Biochemist: The target is an EF-hand domain-containing protein from Pseudomonadota: MKTYEGKRSIDGLLVTVDGRPLPEHYEVKQFTSWGFEWTYEGTSPQQLALAILYDHLGDKERAIRLSEPFMKKIVADMDNDWTLTAEEIDAALREIGRK

The starting nanobody, numbered sequentially along its chain, is: QVQLQESGGGLVQAGGSLRLSCAASGSIFNILLMGWYRQAPGKEREFVATINDRGRTNYADSVKGRFTISRDNAKNTVYLQMNSLKPEDTAVYYCAVVDFDDDDGGTDQKYWGQGTQVTVSS

Backbone model:
């Protein structure tokens, strides 16, 4: 079970997956040129959503398509230090996909 | 481009209060996030507080209950009210702002101030 973690209380912004740095995944889709952010709706938060979703799903097209709603639902409402489990990601995606 | 000007730092005795201000100017479209960070001598810069464009605030544990962040959108200014100051709060305080530029497809951008010194004597 992967756990994603973000910390703003350390110098700079640090995002990890199971303790290793999470790549921005600009090769999948680039929304920002200066890295991740969170706690608001914007293009750097959308990059974080994309990176999490791509790492979790392994599917470029789904990660791109879901990045905006996931950003609005999850990333914009994160605390400055946050933890996000694979189970929480799946729950969020079920709510987005409630269709 | 966005320029940030901090003010309000200085020397204060422990238990005292200061209010920091940071005014944003220049080519501003929509400020999405404003925040304060600090760096003590010989230490890494650390997060203090943020406030987003909907007014949601977040604080470092070390300042909760003592510091209050607020913003005045008409003036593009963020404030940090610092109460019950301790010597451990001594640092250079930096503001940071994320602005969204909607021109030409639009992305957010992060800007930093030059910092203001806060010194808390015991």

Structural biologist: The structures and binding effects here are all computed predictions, not experimental findings.

Biochemist: What does N52Q, in the binder's CDR2, do to binding?

Structural biologist: Predicted binding becomes much weaker. Asn52 hydrogen-bonds to the backbone of target Thr39, whereas the mutant has no reliable placement. Glutamine keeps the amide, but its extra carbon probably overshoots that partner.

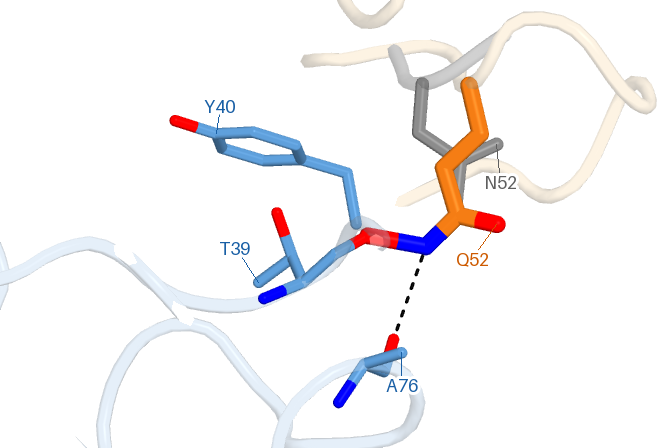
N52Q near target Thr39 and Tyr40, with the old side chain gray, the new one orange and target residues blue. Dashes in these pictures mark polar contacts in a single prediction; only those that persist from model to model count as bonds in the text.

Biochemist: Do N58F in CDR2 and T107R in CDR3 together leave affinity intact?

Structural biologist: Predicted affinity actually rises, making this the new parent. Asn58 rests against target Asp79, while the larger Phe58 also covers Thr39 and Asn80. Thr107 only grazes target Phe31 and Thr43; Arg107 lies against Phe31 and hydrogen-bonds to its backbone and that of Gln30. Binder Arg56 loses some packing, and either change could explain the gain.

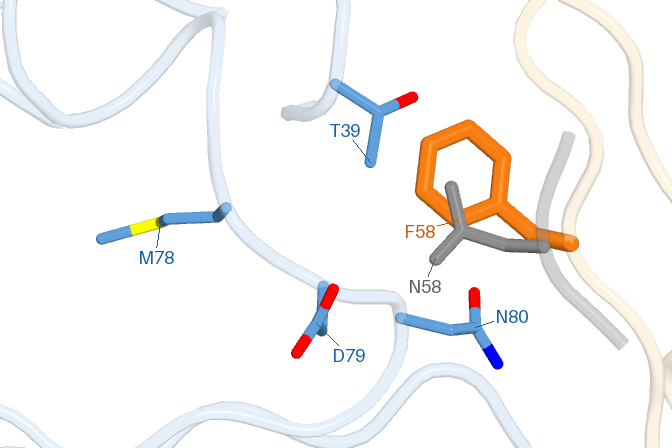
N58F beside target Thr39, Asp79 and Asn80.

Biochemist: True or false: L33M in CDR1, with F58W, favors binding over the parent.

Structural biologist: False; the pair is predicted to disfavor it. Met33 meets target Tyr40, as leucine does. Trp58 trades target Asn80 for a hydrogen bond to the Met78 backbone. Binder Arg56 loses its bonds to target Asp77 and Asp79, and binder Val98 leaves target Trp34. The bulkier ring may disturb its neighbors, but methionine could contribute too.

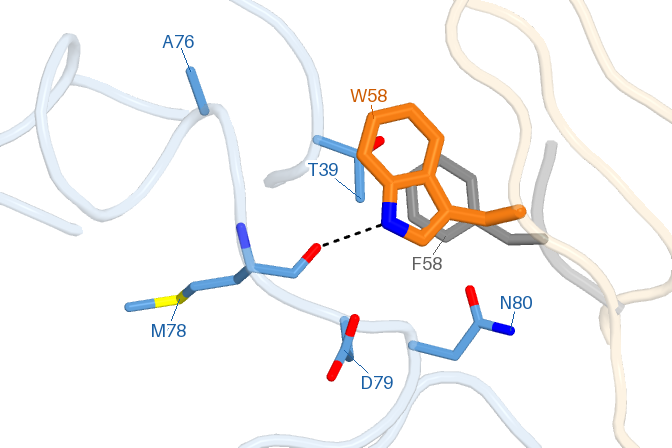
F58W among target Thr39, Met78, Asp79 and Asn80.

Biochemist: Should D108E, in CDR3, go into affinity maturation?

Structural biologist: No; it seems to undermine binding severely in the prediction. Asp108 hydrogen-bonds to target Trp34, Tyr40, Thr43 and Ser44, and with glutamate no convincing complex emerges. The charge is the same, so this network probably depends on aspartate's shorter reach.

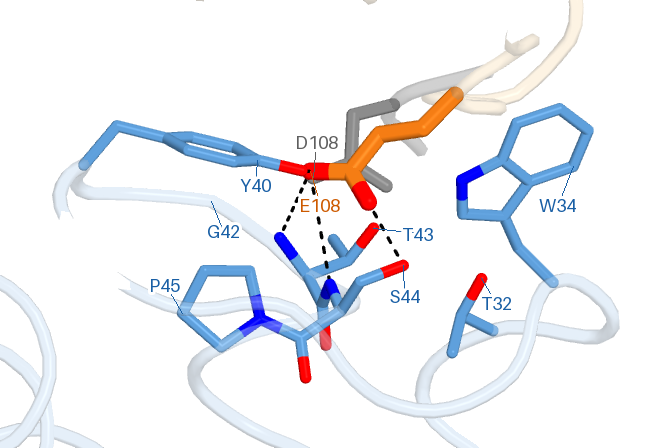
D108E with target Trp34, Tyr40, Thr43 and Ser44.

Biochemist: Weaker or stronger: the binder with L33D?

Structural biologist: Far weaker, as modelled. Leu33 sits against target Tyr40, and the mutant finds no dependable binding position. Burying a charge against that ring likely costs hydration without replacing the hydrophobic contact.

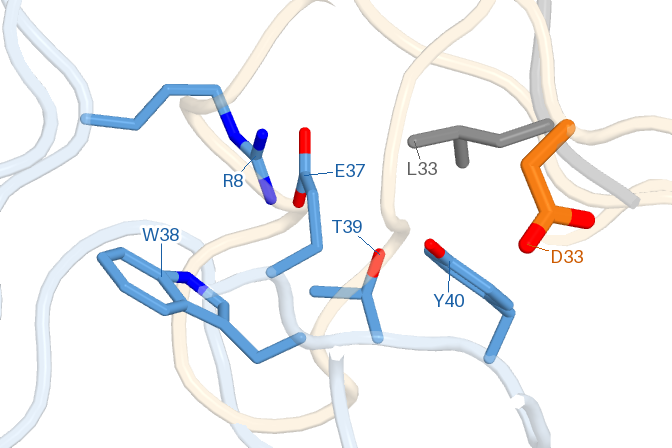
L33D, overlaid on the parent's pose, near target Thr39 and Tyr40.

Biochemist: What consequence does F58H have?

Structural biologist: Binding is expected to weaken sharply. Histidine keeps target Thr39 and Asp79 but swaps Asn80 for a bond to the Met78 backbone, and binder Arg56 loses its salt bridge to Asp79. Trp58 shows the same pattern, suggesting that the new bond is poor compensation.

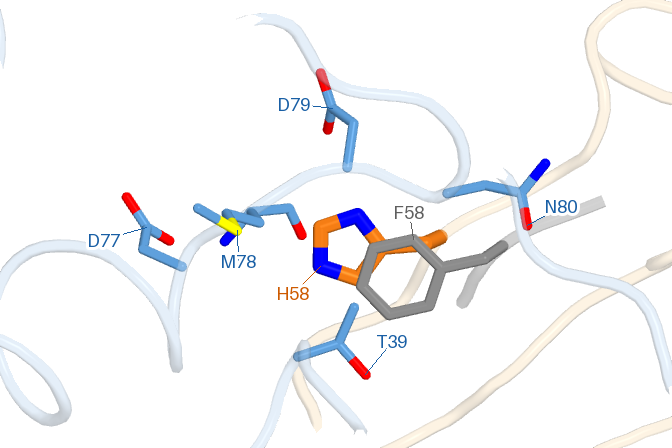
F58H beside target Thr39, Met78, Asp79 and Asn80.

Biochemist: Does affinity survive R56Y in CDR2 combined with K110T in CDR3?

Structural biologist: No, predicted affinity drops steeply. In the parent, Arg56 bonds to the target's Asp77 backbone and pairs with Asp79, while Lys110 lies on target Trp34 and pairs with Glu37. The mutant cannot be placed with confidence. Losing either long, positive side chain could be responsible.

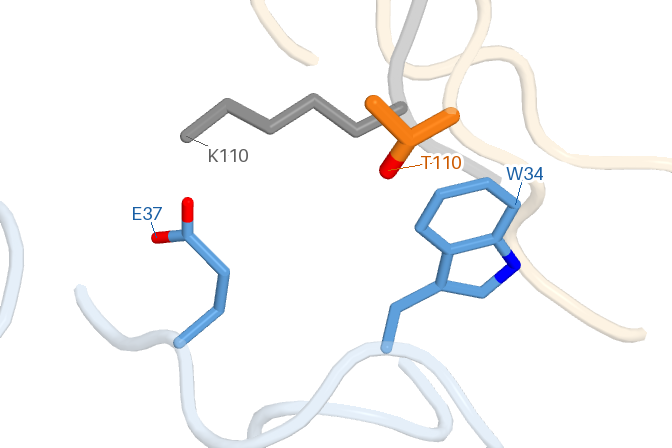
K110T near target Trp34 and Glu37.

Biochemist: True or false: N52D would favor binding.

Structural biologist: False; it is predicted to disfavor binding heavily. Asparagine's bond to the target's Thr39 backbone gives way to an uncertain pose. Aspartate matches its size but cannot donate a hydrogen bond. Together with N52Q, this suggests that both length and chemistry matter.

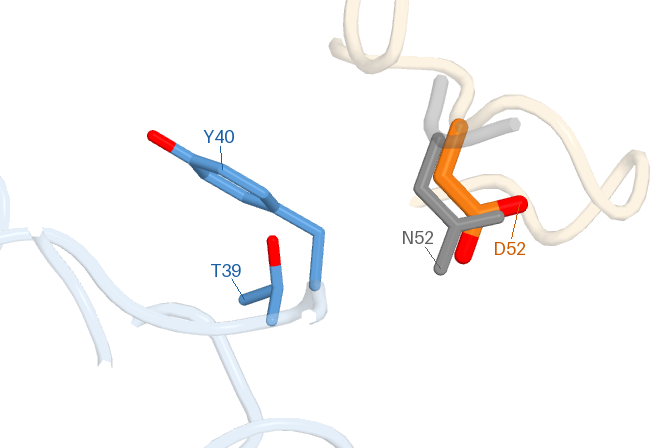
N52D beside target Thr39 and Tyr40.

Biochemist: Is Q109L, in CDR3, worth including in maturation?

Structural biologist: It's optional; predicted binding is about the same, so the parent stays. Both side chains merely brush target Ser33 and Trp34. Binder Arg107 loses its contacts with target Gln30 and Phe31, hinting that those are dispensable.

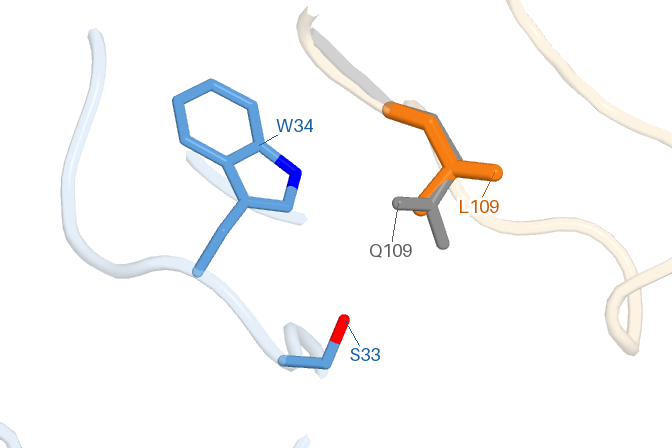
Q109L near target Ser33 and Trp34.

Biochemist: Weaker or stronger with R54W and R56I, both in CDR2?

Structural biologist: Much weaker, by prediction. Arg54 only skims target Ala76 and Asp77, while Arg56 bonds to Asp77 and Asp79. Neither replacement holds a consistent contact. Hydrophobic groups seem ill suited to this acidic patch, though the two effects can't be separated.

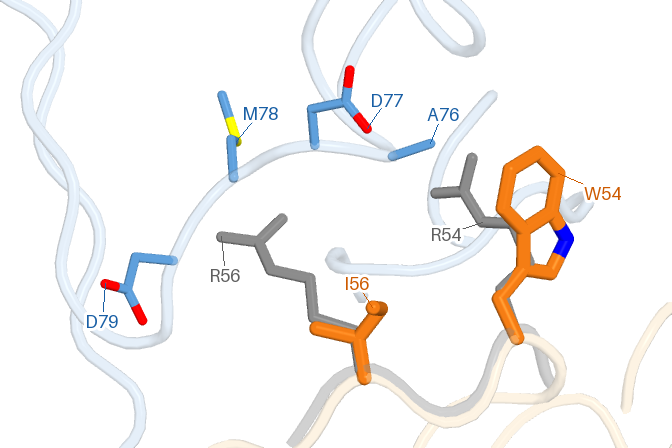
R54W and R56I by target Ala76, Asp77 and Asp79.

Biochemist: How does L32W, in CDR1, affect binding?

Structural biologist: Computed binding becomes far weaker. Leu32 nestles against target Tyr40, but tryptophan yields no trustworthy pose. Its double ring may be too large for the space.

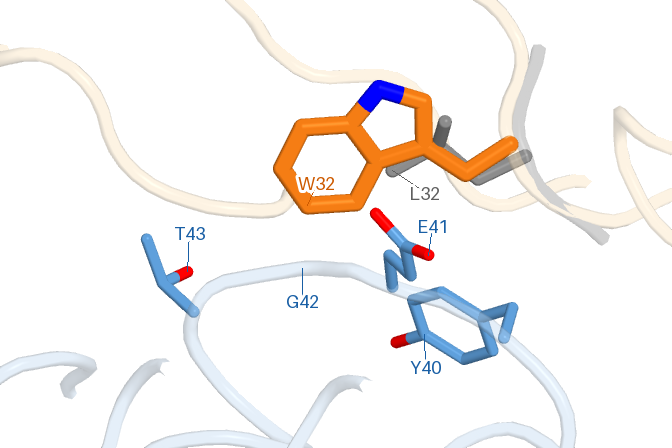
L32W near target Tyr40, Glu41 and Gly42.

Biochemist: Does K110R leave affinity intact?

Structural biologist: Predicted affinity actually increases, and this becomes the parent. Arginine keeps lysine's contact with target Trp34 and escapes a close approach to the like-charged target Arg8, although the Glu37 salt bridge disappears. Reduced repulsion may help, as may the flat guanidinium group's suitability for aromatic surfaces.

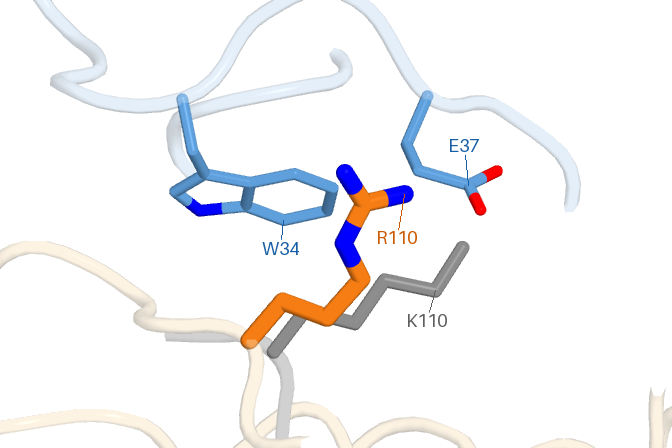
K110R beside target Trp34 and Glu37.

Biochemist: True or false: relative to that parent, R110S favors binding.

Structural biologist: False; the predictions strongly disfavor it. Arg110 covers target Trp34, whereas the serine mutant settles into no clear pose. Serine is probably too short to reach the ring.

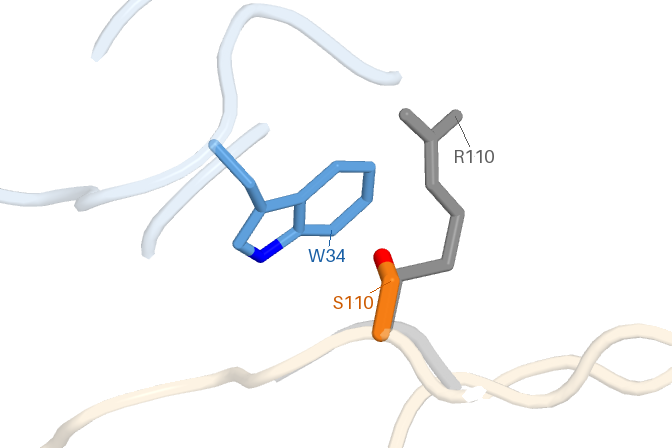
R110S, overlaid on the parent's pose, near target Trp34.

Biochemist: Should L32V go into the maturation round?

Structural biologist: Yes; it seems to boost predicted binding and becomes the parent. Valine preserves leucine's contact with target Tyr40, and binder Phe100 now packs against target Gly42 and Thr43. A smaller residue may let CDR3 settle closer, which fits tryptophan's poor showing.

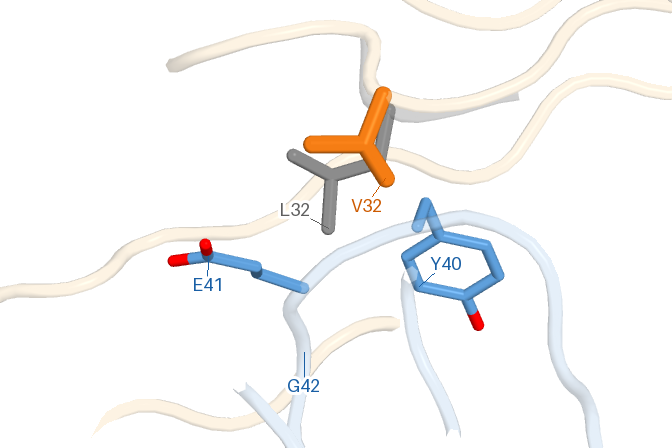
L32V beside target Tyr40, Glu41 and Gly42.

Biochemist: Weaker or stronger: R56N with D108V?

Structural biologist: Far weaker in the model. Asn56 keeps neither of arginine's bonds to target Asp77 and Asp79. Val108 gives up aspartate's hydrogen-bond network and instead touches target Glu37. The binder shifts, gaining some contacts but losing others, including that of its Phe47 with target Arg8. Either change could drive the loss.

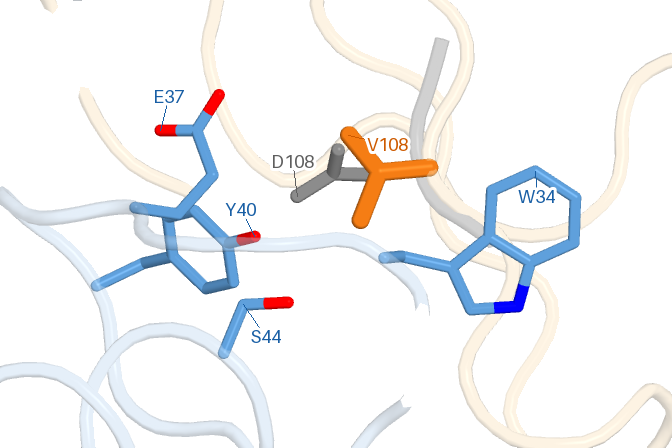
D108V with target Trp34, Glu37, Tyr40 and Ser44, the parent overlaid on the new pose.

Biochemist: What follows from N52S together with F58Y?

Structural biologist: Predicted binding weakens greatly. In the parent, Asn52 bonds to the target's Thr39 backbone and Phe58 lies against Thr39 and Asn80; the mutant has no credible placement. Serine may fall short of its partner, or tyrosine's hydroxyl may fit badly.

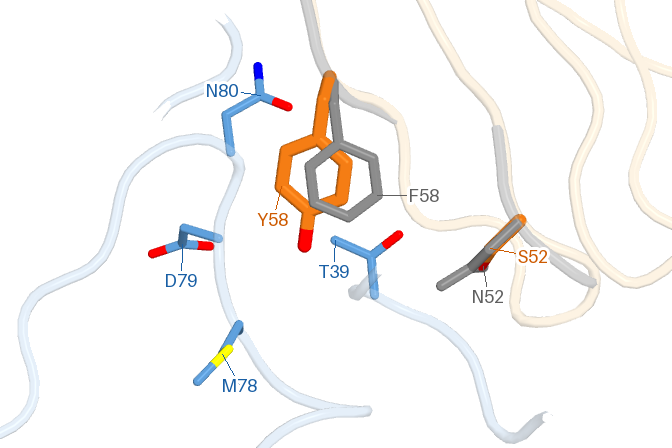
N52S and F58Y, overlaid on the parent's pose, near target Thr39, Asp79 and Asn80.

Biochemist: Which design comes out best overall?

Structural biologist: The one carrying L32V, N58F, T107R and K110R, which has a confidently modelled interface and is predicted to bind far better than the start: QVQLQESGGGLVQAGGSLRLSCAASGSIFNIVLMGWYRQAPGKEREFVATINDRGRTFYADSVKGRFTISRDNAKNTVYLQMNSLKPEDTAVYYCAVVDFDDDDGGRDQRYWGQGTQVTVSS

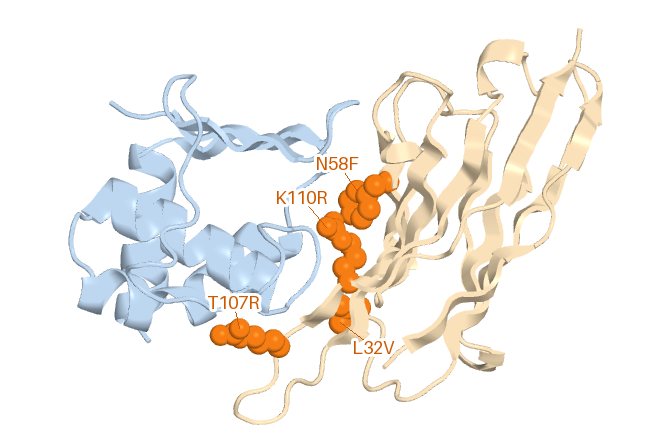
The final complex, with the target pale blue, the binder pale orange and the changed side chains as orange spheres.

Biochemist: So what does this target want from a binder?

Structural biologist: The predictions favor short, precisely placed polar groups: binder Asp108 among target Trp34, Tyr40, Thr43 and Ser44, and binder Asn52 at the Thr39 backbone. They favor modest hydrophobic side chains against target Tyr40, namely binder Val32 and Leu33, and phenylalanine at binder position 58 over target Thr39 and Asn80. Arginine suits binder position 110 on target Trp34, and apparently position 56 by Asp77 and Asp79, though that one is only changed in pairs. Position 109 looks more tolerant.

They disfavor lengthening Asp108 or Asn52, acidic residues at 33 or 52, great bulk at 32, histidine at 58, and a short side chain at 110.